# Reading a minibinder's interface with the ferric uptake regulation protein

The surface covered by this 64-residue minibinder was mostly helical, with exposed leucines, tyrosines and arginines, and it ran onto neighbouring loops and strands. It belongs to the ferric uptake regulation protein, a bacterial regulator of iron-responsive genes.

Target sequence: MQDFEIVFNQYLEKRGLKLTKARRYVLETVFELHEHFSAQDLYEKIKSKISGISLATVYRTLPLLVEAGLVQYSIRKEGKESYEHIFGHPKHIHWLCHKCGTLIETDLKEIYPIIMRYAKELEFEPDDISLNIRGLCWKCKLDDKENHLHEK

Starting binder: HLSDDEIFLLLPEMLQNTDSEEEIQAILNLFTILFGEDEDGDRYEAKVRRKEGYNVFKFVPIPQ

A model of the two together, with the target as the first chain:
């Protein structure tokens, strides 16, 4: 059982709900989608693979996933709803300048699918992903350039 | 006979074709009656979120 499935089942049990076959399939399909999606996008993806899961089920399950902390909801341009899964993502890549100590935080979302593809090939289930990058910020790099003749 | 999914696919058009709060609430009441309880007896209320001139449908789970 994958970690996001354990989290969702624990949430459902607290609500007095069950992880039905339909809810499980919606959940698994959400975690196959690594970008933003609408409820209708999700429904069409599910329908292309299996019959018997209704659009009503998709609309009911998505807010449960949001309350469980597995999916983030937003409204995109033109008022269209948008979702993305957030479980198992470190929110940020930490970039540390080891000269001045500046810490820059960027989003991991574009890298996460790459990591998960490799994890699948290795038959490995990551519990946690942390990405910390050390180096020099551009300002410190310019300062270092002025002294680089000593460091060849 | 329209299936449940076909009824749901009409929902965005129904919500965009009305500016009447009374008509919007009637649509939401209908969807709550038709779809607001699942096979396990769990209940949901149909709501609309209004942003930038658009009505966007969602279910809100009702606490047990």
């Amino acid at each position: 059982m994958q970690d996001f499935e354990i989290v969702f089942n624990q949430y459902l049990e607290k609500r007095g709900l069950k992880l039905t076959k339909a809810r499980r399939y919606v959940l698994e399909t959400v975690f196959e989608l690594h970008e933003h999606f609408s409820a209708q996008d999700l429904y069409e993806k599910i329908k292309s693979k299996i019959s018997g899961i209704s659009l009503a089920t998709v609309y009911r399950t998505l807010p449960l996933l949001v309350e469980a902390g597995l999916v983030q909801y937003s409204i995109r341009k033109e008022g269209k709803e948008s979702y993305e899964h957030i479980f198992g993502h470190p929110k940020h890549i930490h970039w540390l300048c080891h000269k001045c100590g500046t810490l820059i935080e960027t989003d991991l979302k574009e890298i996460y699918p790459i990591i998960m593809r490799y994890a699948k090939e290795l038959e490995f289930e990551p519990d946690d992903i942390s990405l910390n990058i050390r180096g020099l910020c551009w300002k410190c790099k310019l300062d270092d350039k002025e002294n680089h003749l000593h460091e060849k | 006979h329209l299936s449940d999914d076909e009824i749901f696919l009409l929902l965005p058009e129904m919500l965009q074709n009305t500016d009447s709060e009374e008509e919007i609430q009637a649509i939401l009441n209908l969807f709550t009656i038709l779809f607001g309880e699942d096979e396990d007896g769990d209940r949901y209320e149909a709501k609309v979120r209004r942003k930038e001139g658009y009505n966007v449908f969602k279910f809100v789970p009702i606490p047990q």

All structures and binding outcomes here were computed from models of the interface, not measured. Each mutant was built from and compared with the parent sequence, meaning the best design up to that point. All changes were in the binder.

## The central helical surface

When Y44->K/P61->V was modeled, the complex was severely destabilized. In the parent sequence, binder Y44 hydrogen-bonded to target R23 and lay against target R60, while binder P61 rested on target P63 and L64. The mutant could not be placed reliably, and the two changes' effects could not be separated.

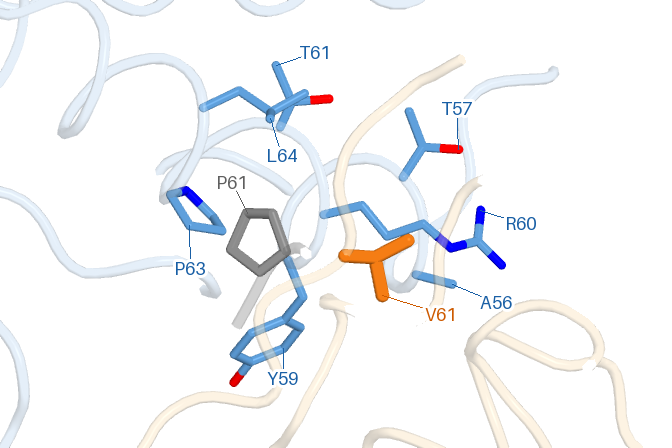
P61->V laid onto the parent pose near target R60, P63 and L64, with the old side chain gray, the new one orange and target residues blue. Here and below, any dashes link polar atoms that lie close in one sampled model; the text counts only contacts that most of the models share.

Introducing F8->H sharply lowered predicted binding. Binder F8 had nestled among target L55, A56 and Y59. No dependable pose emerged with histidine, whose smaller, more polar ring was probably a poor match for this greasy patch.

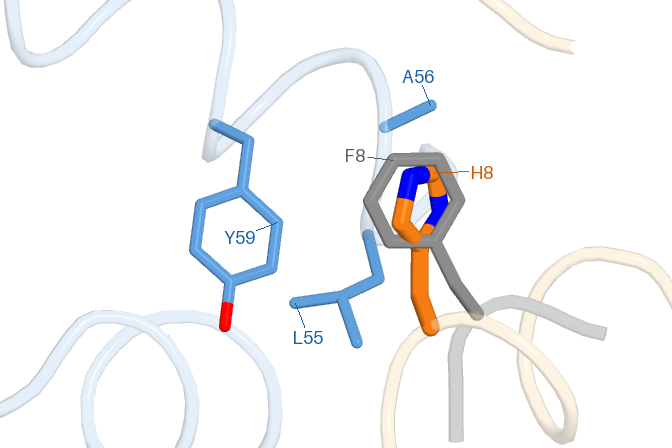
F8->H beside target L55, A56 and Y59.

The E37->K/Y44->E mutant was expected to bind far more weakly than the parent sequence, and its placement was uncertain. Binder E37 had only grazed target R60, so suspicion fell on losing the better-connected tyrosine, although this pair could not prove it.

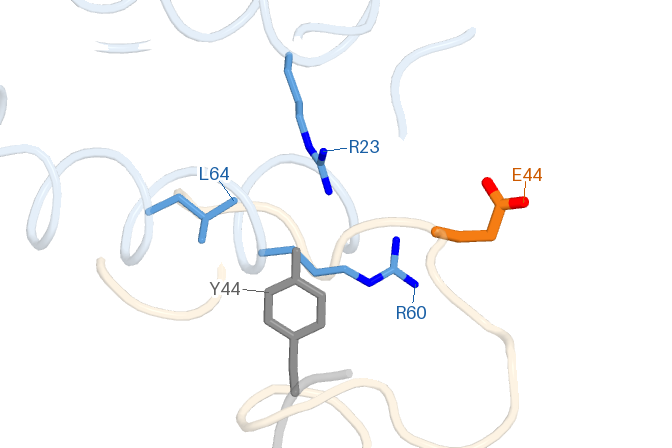
Y44->E laid onto the parent pose near target R23, R60 and L64.

## The helical rim and the target's strands

Relative to the parent sequence, D5->E/Y54->S made a roughly equivalent binder in the model. The longer glutamate kept the hydrogen bond to target Y43 and reached target K47 for a salt bridge, but gave up contact with target S54 and a hydrogen bond to the L55 backbone. Serine lost the tyrosine's contacts with target E78 and G79. Gains and losses may have cancelled, and neither change was kept.

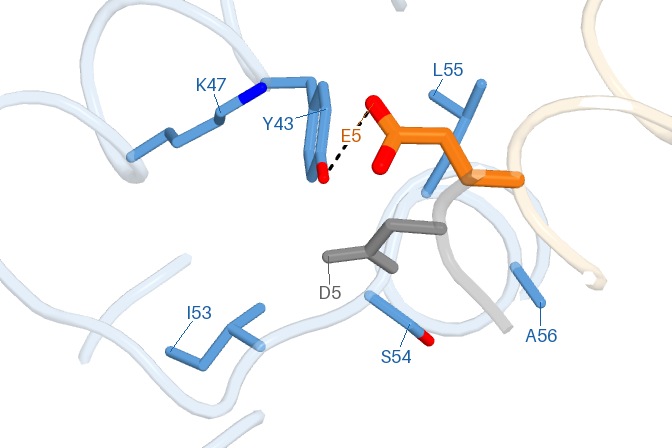
D5->E among target Y43, K47, S54 and L55.

Modeling R49->W/V56->F stabilized the complex, and this mutant became the parent sequence. Tryptophan kept the arginine's contact with target I75 and added Y73, while phenylalanine kept the valine's contact with target E81 and added I75. Binder K58 also met target Y73. Broader coverage of these strands plausibly helped, but neither ring could be credited alone.

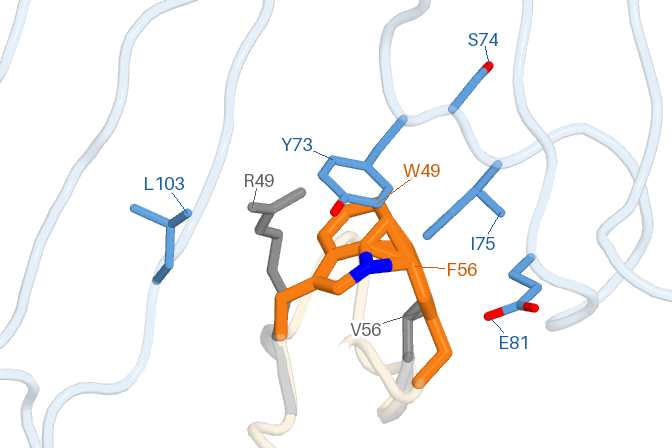
V56->F and R49->W near target Y73, I75 and E81, with the old binder laid onto the new pose.

Introducing W49->R/K51->D raised predicted binding, and both changes were carried forward. The restored arginine touched target Y73 but not I75, aspartate only skimmed I75 where lysine had leaned on it, and binder K58 left target Y73. These thinner contacts did not explain the gain, though the tryptophan was evidently dispensable.

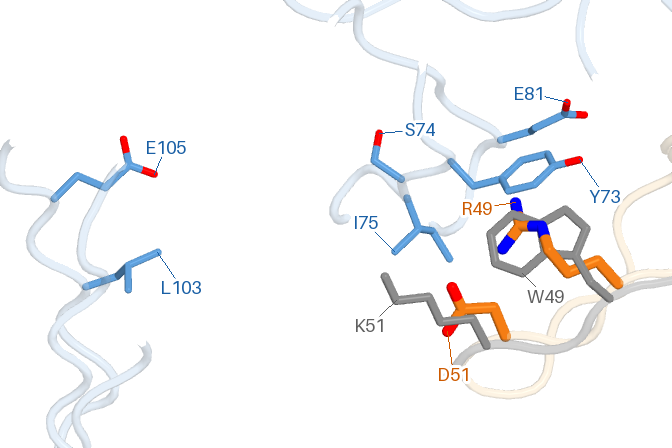
W49->R and K51->D near target Y73, I75 and E81.

## Around target R23 and R60

The Y44->E mutant was expected to bind much more weakly than the parent sequence. It yielded no trustworthy pose, but as a single change it showed that replacing the tyrosine spanning target R23 and R60 was enough for a large predicted loss.

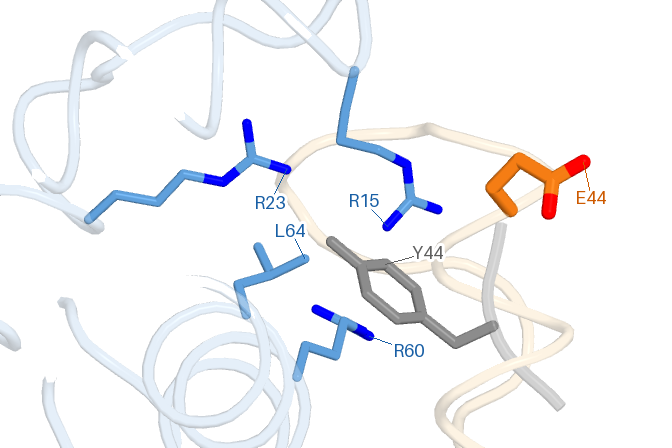
Y44->E overlaid on the parent pose beside target R15, R23, R60 and L64.

Relative to the parent sequence, Y44->D made a far poorer predicted binder, again without a clear placement. An acid might seem a natural partner for two arginines, but aspartate probably lacked both the reach to target R23 and a flat face for target R60.

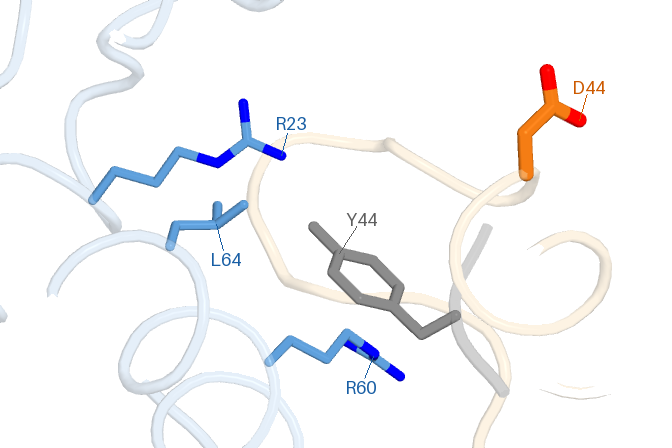
Y44->D overlaid on the parent pose beside target R23, R60 and L64.

When F35->L/R49->A was modeled, the complex was greatly destabilized. Binder position 35 kept its backbone hydrogen bond to target R60, whereas alanine hardly reached target Y73, which the arginine had contacted. That loss may have mattered, or the phenylalanine may have supported the binder's local shape. The pair left this unresolved.

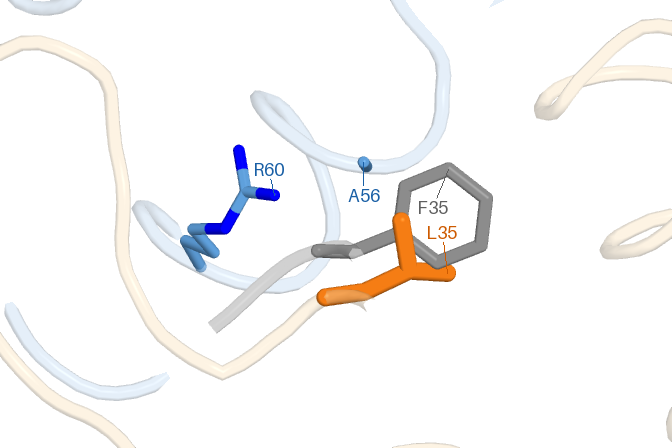
F35->L next to target A56 and R60.

Introducing E37->M/Y44->I lowered predicted binding steeply and left the binder's position unresolved. The glutamate had made only glancing contact with target R60. Isoleucine offered neither the tyrosine's ring nor its hydroxyl for target R23, suggesting that hydrophobic bulk was not enough, although the methionine may have contributed.

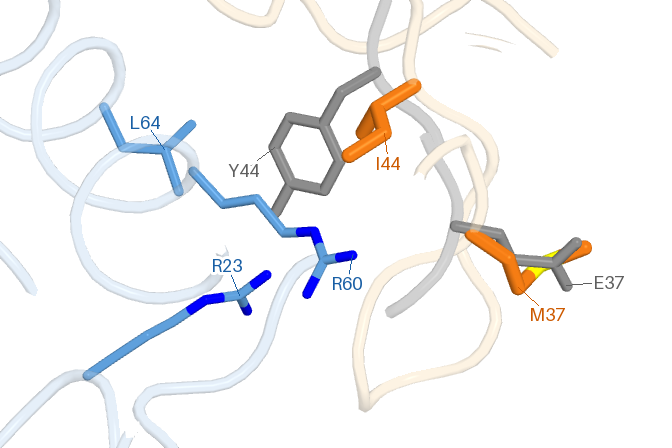
Y44->I and E37->M near target R23, R60 and L64.

## Target Y59 and the surrounding face

The P12->L mutant was expected to bind more tightly, and it became the parent sequence. Proline had merely brushed target Q40, whereas leucine lay against target Y59. Leucine also generally suits a helix better, so both burial and backbone geometry may have helped. Elsewhere, binder R49 traded target Y73 for a salt bridge with E81, and binder L9 and F56 lost touch with target Q40 and I75, respectively.

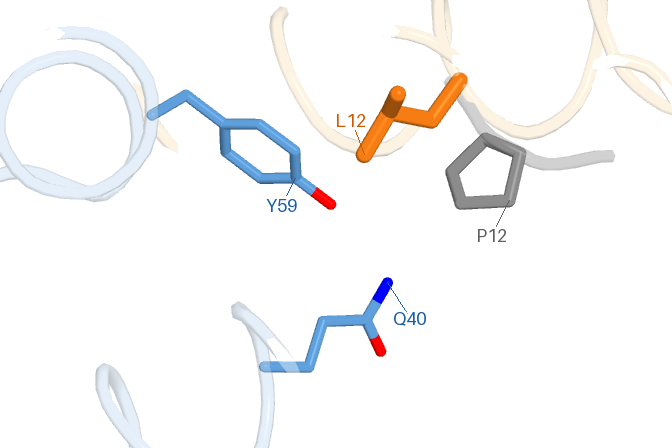
P12->L near target Q40 and Y59, with the old binder laid onto the new pose.

Relative to the parent sequence, P61->R made about as good a predicted binder and was not kept. Proline had touched target P63 and L64, while arginine touched target L17 and L64 but brought its positive charge near target R15. Binder R49 also lost its salt bridge to target E81. The new contact may have offset these costs.

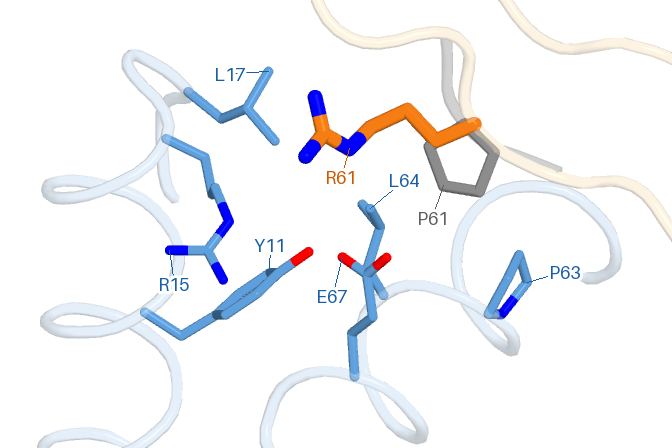
P61->R among target R15, L17, P63 and L64.

When Y44->D was modeled in this newer parent sequence, the complex was strongly destabilized. The pose shifted, and aspartate ended up just grazing target L17, without the tyrosine's contacts to target R23 and R60. Binder D38, D42 and R49 each lost an interaction too. New contacts, from binder E39 to target T57 and from binder F56 to target Y59 and R60, apparently could not compensate.

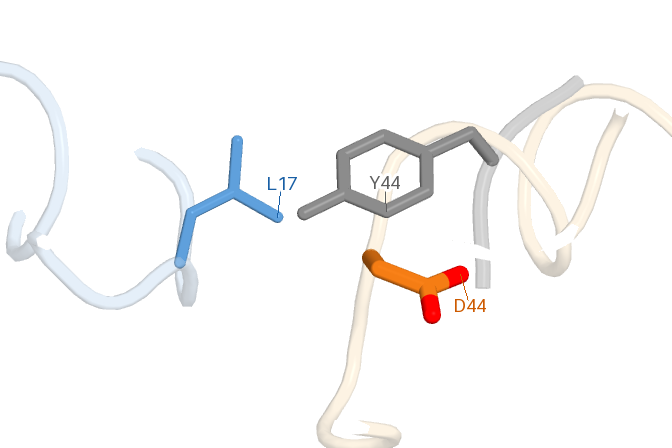
Y44->D near target L17, with the old binder laid onto the new pose.

Introducing F57->W raised predicted binding, and the change was carried forward. Both rings sat against target Y59, but the larger indole probably covered it more fully. Binder D5 also gained contact with target L55, and binder R49 returned to target Y73.

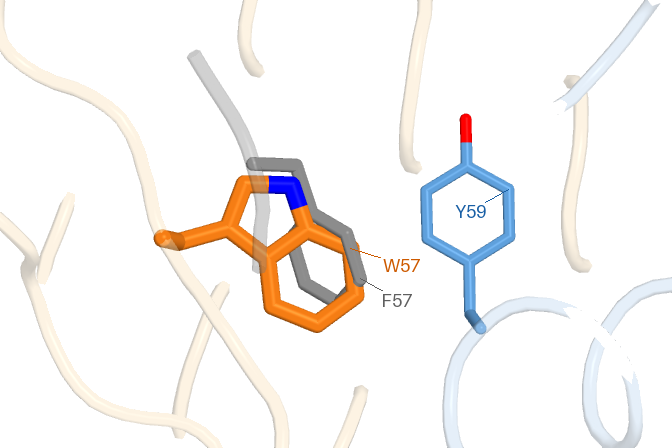
F57->W against target Y59.

## The loop facing target L17 and R23

The D42->H/D51->L mutant was expected to bind far more weakly than the parent sequence. Histidine stayed against target L17 and hydrogen-bonded to the target G16 backbone, but lost the aspartate's salt bridge to target R23, which paired with binder D40 instead. Leucine settled on target I75, while binder R49 lost target Y73 and E81, and binder D5 loosened against target L55. With several regions disturbed, neither change could be singled out.

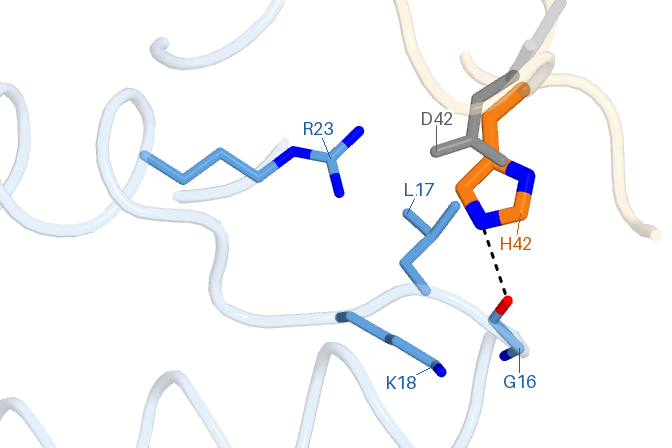
D42->H beside target G16, L17 and R23.

Relative to the parent sequence, D42->P made a poorer predicted binder, though the drop was less severe. Proline touched target L17 and L64 but had no charge for R23. Binder D40 and the G41 backbone took up target R23, and binder D38 formed a salt bridge with target R60. However, binder Y44 lost its hydrogen bond to target R23, and binder L12 left target Y59. The rearranged loop seemed an incomplete substitute for the aspartate.

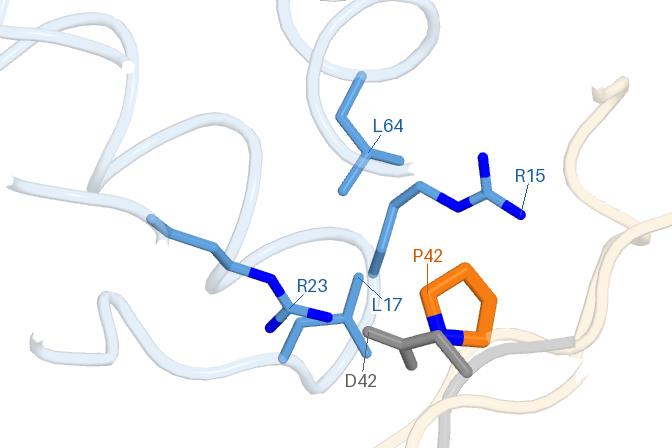
D42->P near target L17, R23 and L64, with the old binder laid onto the new pose.

## The whole interface

The best design overall was the F57->W mutant, predicted to bind far better than the start. It differed from the starting binder by P12->L/K51->D/V56->F/F57->W, with arginine back at position 49.

Final binder: HLSDDEIFLLLLEMLQNTDSEEEIQAILNLFTILFGEDEDGDRYEAKVRRDEGYNFWKFVPIPQ

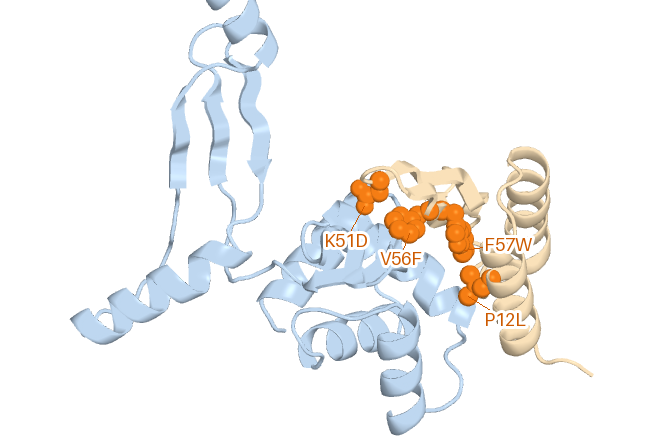
The final complex, with the target pale blue, the binder pale orange and side chains that differ from the start as orange spheres.

The predictions favored a nonpolar, largely aromatic cluster around target Y59, supplied by binder F8, L12, W57 and F59. Single changes supported phenylalanine over histidine at 8, leucine over proline at 12 and tryptophan over phenylalanine at 57.

At target R23 and R60, they favored a tyrosine at binder position 44, offering both a ring and a hydrogen bond, alongside the acidic D42. Binder D38 also paired with target R23 but was never varied. Over the target's strands, the preferred binder combination was R49, D51 and an aromatic F56, although these were only tested in paired changes. Binder positions 5, 54 and 61 appeared more tolerant.

The models argued against swapping binder Y44 for a charged or aliphatic residue, putting a polar ring at position 8, removing the acid at 42, or shrinking F35 and R49 together.